The target is a PDZ domain-containing protein from an unclassified member of the Syntrophobacteraceae, and the sequence may cover just one domain.

Target sequence: MKHASAKTVLSLLVLGSTIFSTASAQAQARPNLTGWEMDSPYQKLYQPDRYDFFKGTIEDVVEVVPLPGMAVGIALRVRDRDHRLIEVQLGPKAFVDLTAIGLKPGDQVKCMGVFTEIDQRKIFIGAKVKTGEYVQIKLRRTADGVPFWAMTLAELAEFTAEFSLGEDAKAWNPPAFFTTAPNPNYRTERPLRIFDDRTPTAN

Starting design, a 74-residue minibinder: DDDDLSEEEKEIIREAKREFKRELREIIEELLKEGENDVVMFSPNLLQDEDGKPVLHGRLFVAGRSFEIVVTPE

Here is the predicted structure of the unmutated complex.
């Protein structure tokens, strides 16, 4: 039997501007992501041309089932500057628990994502939530809503290459200009075609 | 936001992001060489440590395995 183990070699470098990195591997049971898949009815509610952001204060952190039959997800109830209470749906509980950020009532946040409707109720699908000086939780790519729990390894590899091409500067800016979108043709004509292609073309 | 960071702080974070991506790509490339192309859960976050300093923290779950990448810029 072939042991398929991913081993990450840790290199410890001690310099004046020291960067420490560690990586480890553990086996775990499959998480429940039912209804949160890339090809789901819920995912279609993320419409990039409705991208928006707002600031507010978290009043509650709740479990939700956005559409019938979906795995339990996590949402924030955020009071905005106009005193409206907005439900910010983050993602499946299995993923949100992975982030381990500990968002709690009283935290002031910037929520970035899209407004949409479920059963005539306005909700916000969160792509990124920022709090404090440095803390940010990424749930989805802002440009197309692709969730970080729904990529293949090949798709993630492609995303990290695009991320290294200067996306860092755009990740800190308002989303009004998506000039760093990795491949506009994939966003407009080929949603989910990557799942049908077992090995993405490198170029 | 991050526009309030000094030039030195921005450079340190940029270097940390490069190291984080390098570690992540090494993991991904190893798994792809083993024939893995399953769906993943990937949590790439910027956090703060106990002293309020930035920490890049990533968790990757794939094929029942989990990986953690922590990069602490100085």
């Amino acid at each position: 039997m072939k042991h398929a183990s991913a081993k990450t070699v840790l290199s410890l470098l001690v310099l004046g501007s020291t960067i420490f990195s560690t990586a480890s591997a553990q086996a775990q049971a499959r998480p429940n992501l039912t209804g949160w898949e890339m090809d789901s009815p819920y995912q279609k509610l993320y419409q990039p041309d409705r991208y928006d952001f707002f600031k507010g204060t978290i009043e509650d952190v709740v479990e939700v089932v956005p559409l019938p039959g979906m795995a339990v997800g996590i949402a924030l109830r955020v009071r905005d500057r106009d005193h409206r209470l907005i439900e910010v749906q983050l993602g499946p509980k299995a993923f949100v628990d992975l982030t381990a950020i500990g968002l709690k009532p009283g935290d002031q946040v910037k929520c970035m994502g899209v407004f949409t409707e479920i059963d005539q109720r306005k909700i916000f699908i969160g792509a990124k939530v920022k709090t404090g000086e440095y803390v940010q939780i990424k749930l989805r790519r802002t440009a197309d809503g692709v969730p970080f729990w729904a990529m293949t390894l090949a798709e993630l590899a492609e995303f990290t290459a695009e991320f290294s091409l200067g996306e860092d500067a755009k990740a800190w800016n308002p989303p009004a200009f998506f000039t760093t979108a990795p491949n506009p043709n994939y966003r407009t004509e080929r949603p989910l075609r990557i799942f049908d292609d077992r090995t993405p073309t490198a170029n | 936001d991050d526009d309030d960071l000094s030039e030195e702080e921005k450079e340190i974070i940029r270097e940390a992001k490069r190291e984080f991506k390098r570690e992540l790509r090494e993991i991904i490339e190893e798994l792809l060489k083993e024939g893995e192309n399953d769906v993943v859960m990937f949590s790439p976050n910027l956090l703060q440590d106990e002293d309020g300093k930035p920490v890049l923290h990533g968790r990757l779950f794939v094929a029942g395995r989990s990986f953690e990448i922590v990069v602490t810029p100085e």

The site spans a target strand and its adjoining loop around Tyr134 to Lys138, a loop and helix from Phe148 to Leu165, and a patch around Phe95 and Leu98. All structures and outcomes here come from a prediction model, and none is measured. Each step makes a few swaps in the best binder so far, the incumbent.

Step 1, D2Y with I28Y, is a predicted regression from the starting design. Binder Asp2 has no steady contact, while Ile28 nestles against target Leu153, Leu156 and Ala157. A tyrosine may be too bulky there, though the model cannot place this variant reliably.

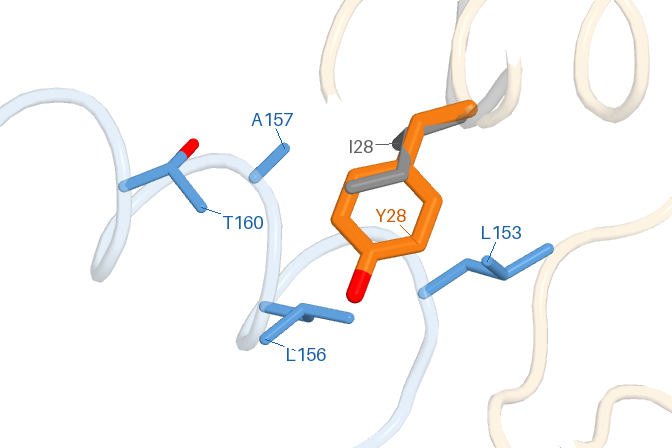
I28Y overlaid on the earlier pose, with the old side chain gray, the new one orange, and target Leu153, Leu156 and Ala157 blue. Throughout, dashed lines are the polar contacts of just the one model drawn; a bond that most other predictions lack is treated as absent in the text.

Per the model, step 2's E30R and L47R probably lower affinity. Binder Glu30 has no regular partner, but Leu47 rests on target Ile101. The variant's pose is uncertain, so a charge disrupting that greasy contact is only a plausible explanation.

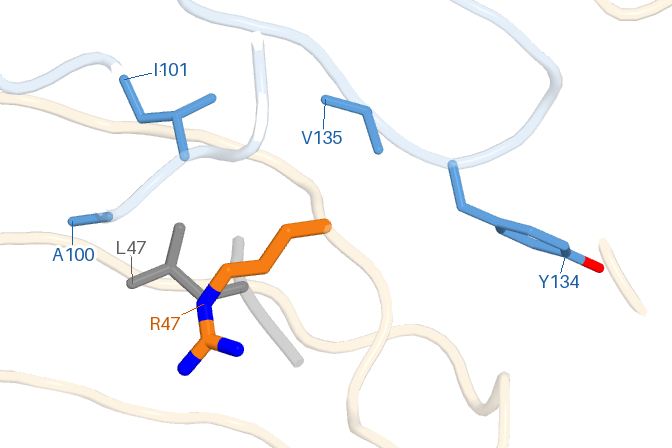
L47R beside target Ala100, Ile101, Tyr134 and Val135.

In step 3, L46Y and G52S appear to impair predicted binding. Binder Leu46 lies against target Tyr134 and pairs backbones with Gln136, while binder Gly52 grazes Tyr134. Larger side chains could crowd this pairing, but no dependable pose emerges to show it.

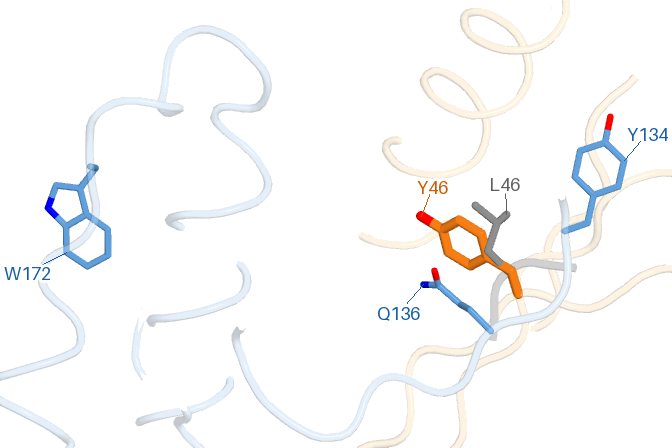
L46Y with target Tyr134, Gln136 and Trp172.

Step 4, E23N with V39I, brings essentially no predicted change. Binder position 23 loses its hydrogen bond to target Ser21, while isoleucine at 39 extends valine's contact with target Ala150 to Met151 and Thr152. Gains and losses may cancel.

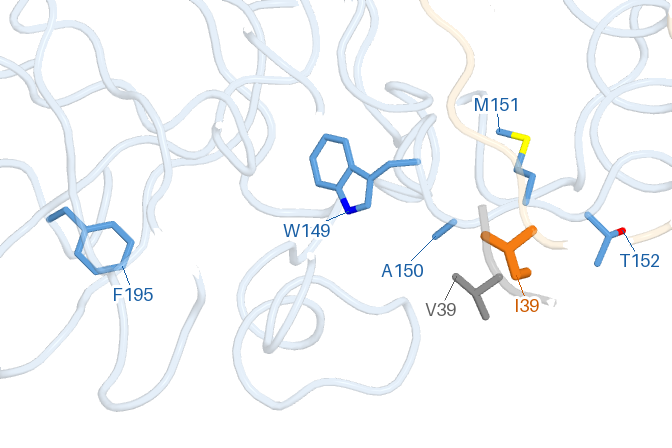
V39I against target Trp149, Ala150, Met151 and Thr152.

According to the model, step 5's I13P and F67W probably leave affinity about the same. Binder position 13 lets go of target Tyr134, and position 67 of target Ser24 and Ala25, suggesting that these contacts contribute little.

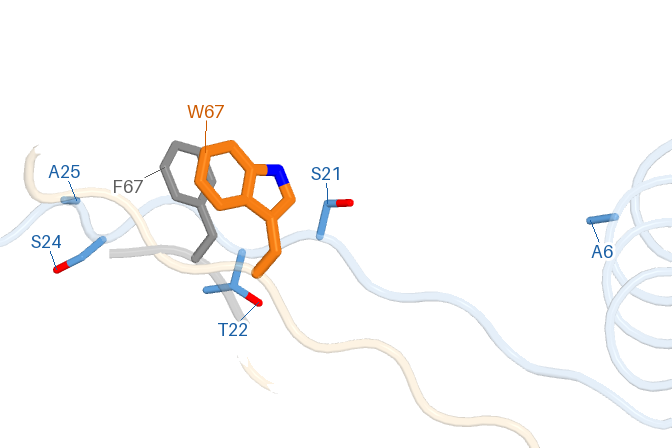
F67W near target Ser21, Thr22, Ser24 and Ala25.

In step 6, L31F, F42L and L46E appear to weaken predicted binding. The original binder residues touch target Leu153, Leu156 and Tyr134, respectively. These hydrophobic contacts are altered together, and without a trustworthy new pose the blame cannot be divided.

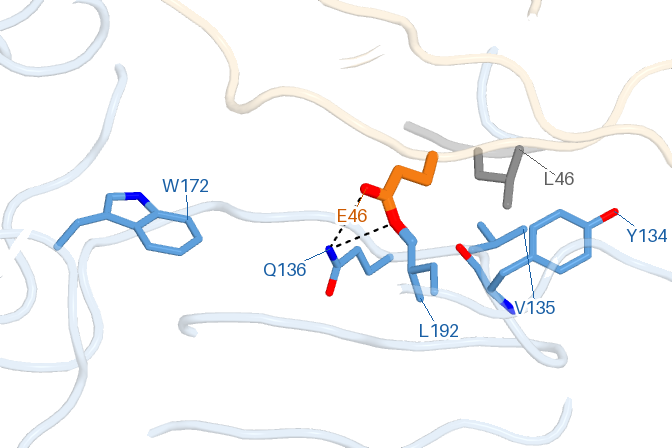
L46E beside target Tyr134, Val135 and Gln136.

Step 7, E36I with Q48E, is a large predicted improvement, and both swaps enter the incumbent. Binder position 36 only brushes target Leu153, before and after, while position 48 keeps target Tyr134 but loses Val135. The pose shifts, bringing binder Lys21 onto target Leu165. Isoleucine may suit a leucine neighbor better than glutamate does, but the contacts do not explain so large a gain.

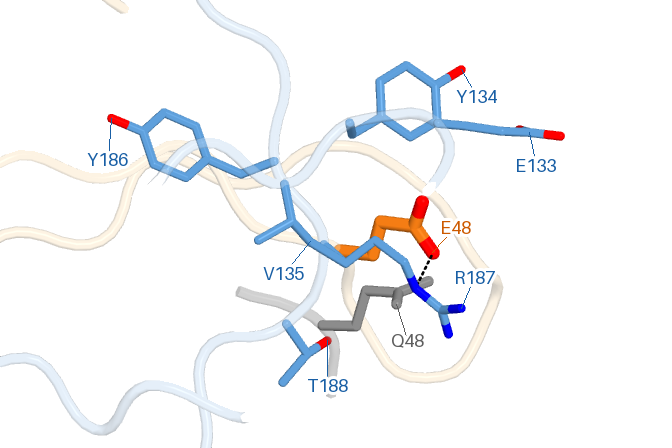
Q48E with target Glu133, Tyr134 and Val135.

Per the model, step 8's L31F, F42N and F61M probably lower affinity sharply. Binder Leu31 meets target Leu153, and binder Phe61 meets target Pro31. The binder's Phe42 leans on target Leu156 and Leu165, where a small polar asparagine seems a poor substitute, although the variant cannot be placed reliably.

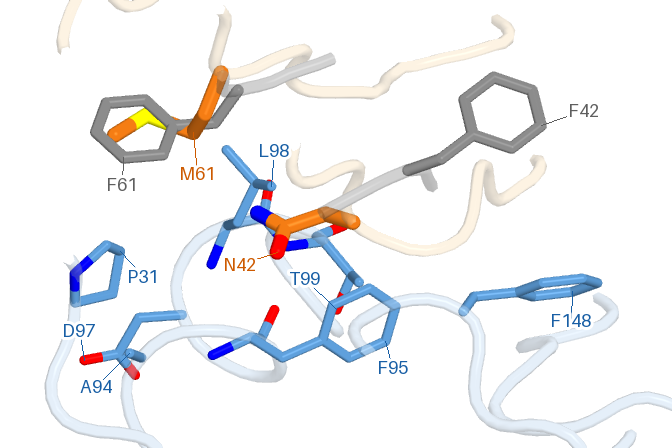
F42N and F61M overlaid on the earlier pose, with target Pro31, Phe95, Leu98 and Phe148.

In step 9, L31S, E48Q and G64A appear to impair predicted binding severely. Binder Ser31 retains little of leucine's contact with target Leu153. Binder Gln48 still meets target Tyr134, and binder Ala64 picks up target Ala25. Lost hydrophobic packing, the reversal at 48, or both could be responsible.

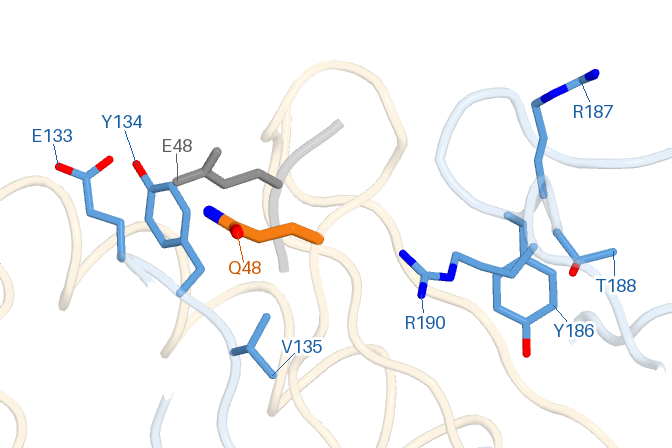
E48Q near target Glu133, Tyr134, Arg187 and Arg190.

Step 10, I28A with E48M, is a large predicted regression. The binder's shorter Ala28 no longer reaches target Leu156, while its Met48 stays on target Tyr134. Removing Glu48 again accompanies a steep drop, but a gap left at 28 could matter too.

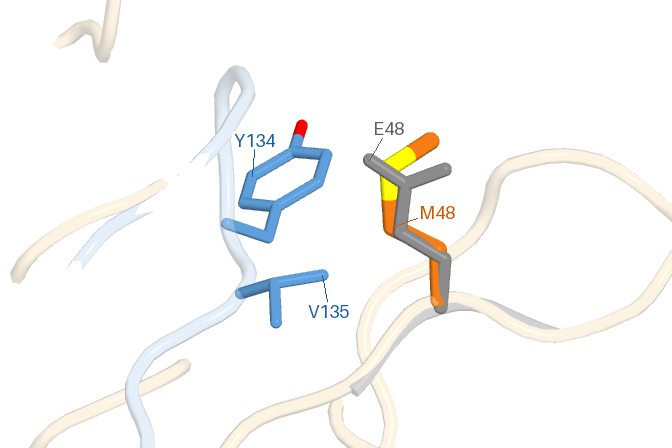
E48M by target Tyr134 and Val135, with the old binder overlaid on the new pose.

The model suggests that step 11's L5N, L32V and F42M greatly reduce affinity. Binder position 5 stays on target Tyr134, but position 32 leaves target Leu153 and Ala154 for Phe177 and Phe178. Binder Met42 keeps its backbone bond to target Phe148, losing Leu165 and gaining Phe159. Binder Ile28 also slips off target Leu153, so the helices may have lost their fit.

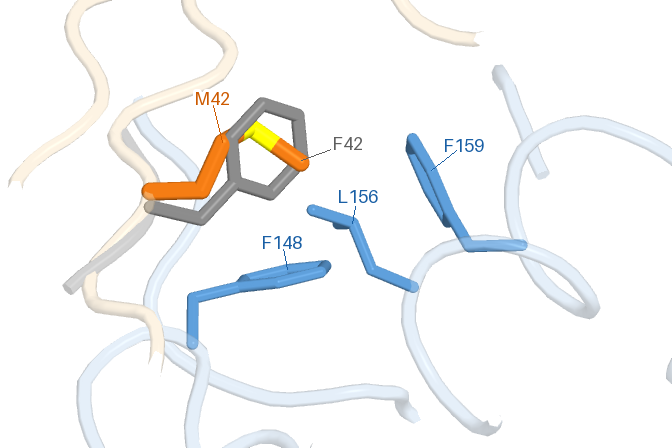
F42M among target Phe148, Leu156 and Phe159, with the old binder overlaid on the new pose.

In step 12, R14D and L31V appear to damage predicted binding badly. Binder Arg14 has no lasting contact, whereas Leu31 touches target Leu153. Valine is shorter and less comfortable in a helix, but the pose is unresolved and the charge reversal could also contribute.

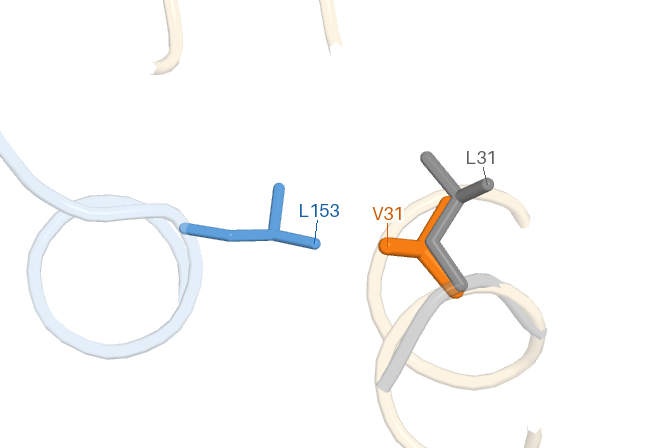
L31V overlaid on the earlier pose, next to target Leu153.

Step 13, combining K17T, E23Q and V39R, is a predicted improvement, and all three carry forward. Binder Thr17 now skims target Leu165, and position 23 remains unengaged. Binder Arg39 adds target Trp149 to the existing Ala150 contact. Arginine's long side chain can lie along an aromatic ring, which may help, though its effect is not isolated.

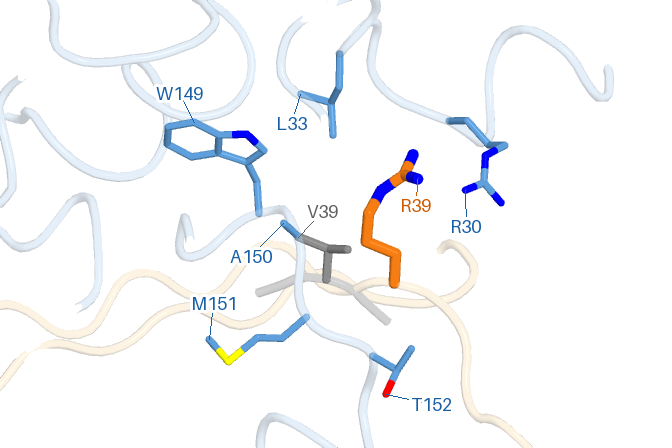
V39R with target Arg30, Trp149 and Ala150.

Per the model, step 14's E8M and S43N probably lower affinity. Binder position 8 has no steady partner either way. The binder's Ser43 hydrogen-bonds to target Thr99, whereas asparagine instead touches target Phe95 and bonds to the Leu98 backbone. Binder Arg59 stops packing against that leucine, hinting that serine fits this corner better.

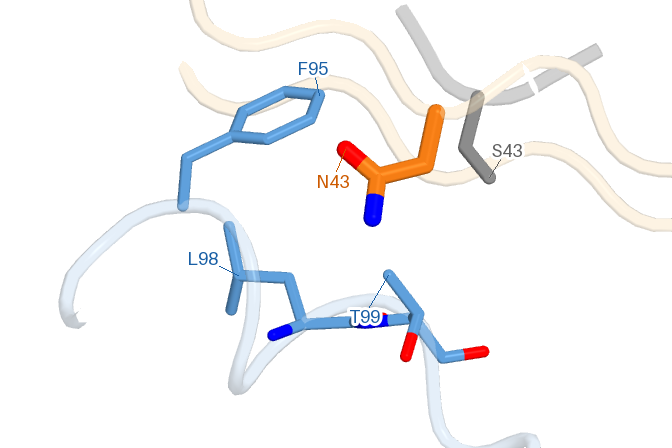
S43N beside target Phe95, Leu98 and Thr99.

In step 15, I28T and F67W appear to impair predicted binding. Binder Thr28 keeps target Leu153 but loses Leu156 and Ala157, while binder Trp67 gains target Ser24. The smaller, more polar residue at 28 is the likelier cause, since F67W was part of a neutral pair earlier.

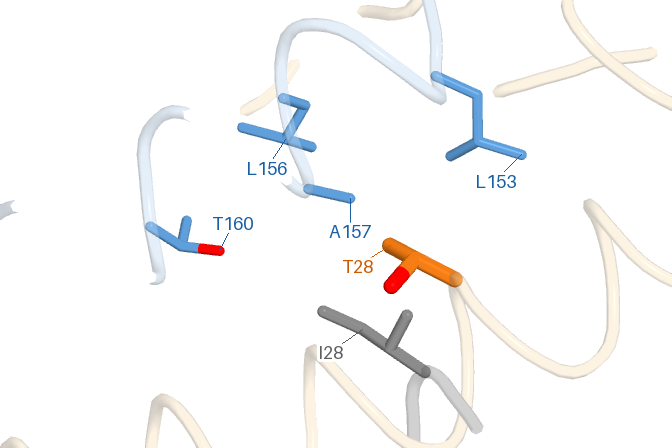
I28T facing target Leu153, Leu156, Ala157 and Thr160.

Step 16, with K21R, M41L and G64L, is a predicted regression. Binder position 21 keeps target Thr160 and Phe163, and position 41 keeps target Pro31, Phe95, Leu98 and Trp149. Binder Leu64 makes only glancing contact. Apart from a lost hydrogen bond between binder Asn45 and target Thr99, the contacts offer little explanation.

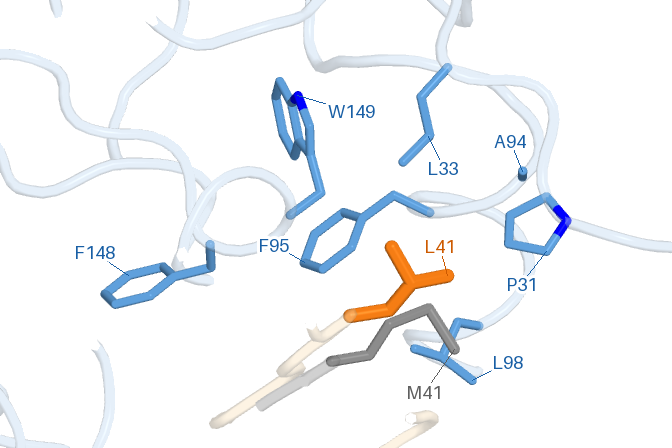
M41L among target Pro31, Phe95, Leu98 and Trp149.

According to the model, step 17's G64L and E74Q probably do not alter affinity much. Binder Leu64 gains a contact with target Gln28, and position 74 stays free. This makes G64L a less likely culprit in the previous step.

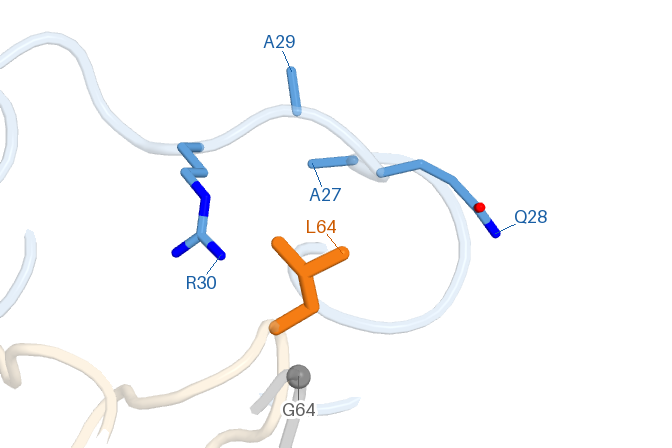
G64L along target Ala27, Gln28, Ala29 and Arg30.

In step 18, A16M and L56I appear to improve predicted binding, and both are kept. Binder position 16 remains without a steady contact, and position 56 touches target Leu165 as before. In the shifted pose, binder Phe42 packs against target Phe148. Methionine suits helices and isoleucine suits strands, so the benefit may be indirect, but the contacts do not settle it.

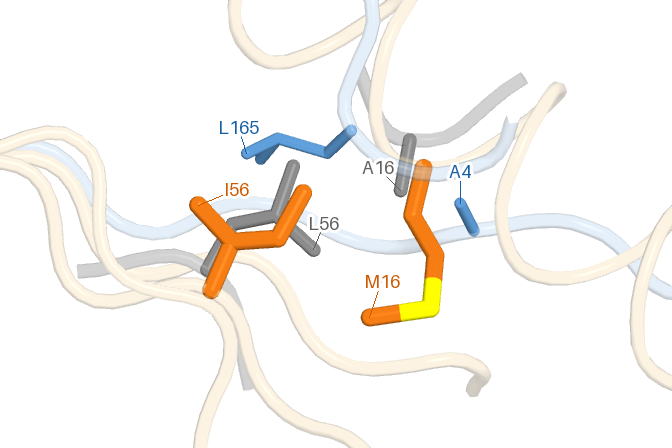
L56I and A16M with target Ala4 and Leu165.

This is the best design overall, predicted to bind far better than the start. It carries A16M, K17T, E23Q, E36I, V39R, Q48E and L56I.

Final sequence: DDDDLSEEEKEIIREMTREFKRQLREIIEELLKEGINDRVMFSPNLLEDEDGKPVIHGRLFVAGRSFEIVVTPE

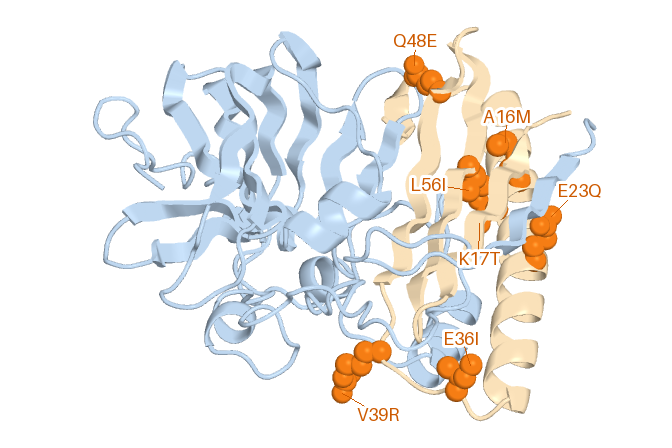
The final complex, with the target pale blue, the binder pale orange, and side chains that differ from the start as orange spheres.

The predictions favor a binder that covers target Leu153, Leu156 and Ala157 with medium-sized aliphatic side chains, here Ile28, Leu31 and Leu32. Alongside them, binder residues 38, 40, 42 and 46 form backbone hydrogen bonds to target Leu153, Met151, Phe148 and Gln136, respectively. That stretch of the binder does best with a flexible, hydrophobic Met41, an aromatic Phe42, a small Ser43, and both Leu46 and an acidic Glu48 beside the target's Tyr134. The binder's Ile36, Arg39 and Ile56 also belong to the favored combination, though, like Glu48, each arrives with other swaps.

The predictions disfavor combinations that shrink, enlarge or add polarity to the binder's hydrophobic positions 28, 31, 42 and 46, put arginine at 47, or remove Glu48. Contacts with the target's N-terminal stretch around Ser21 to Gln28 seem much less valuable, and can come and go with little predicted effect.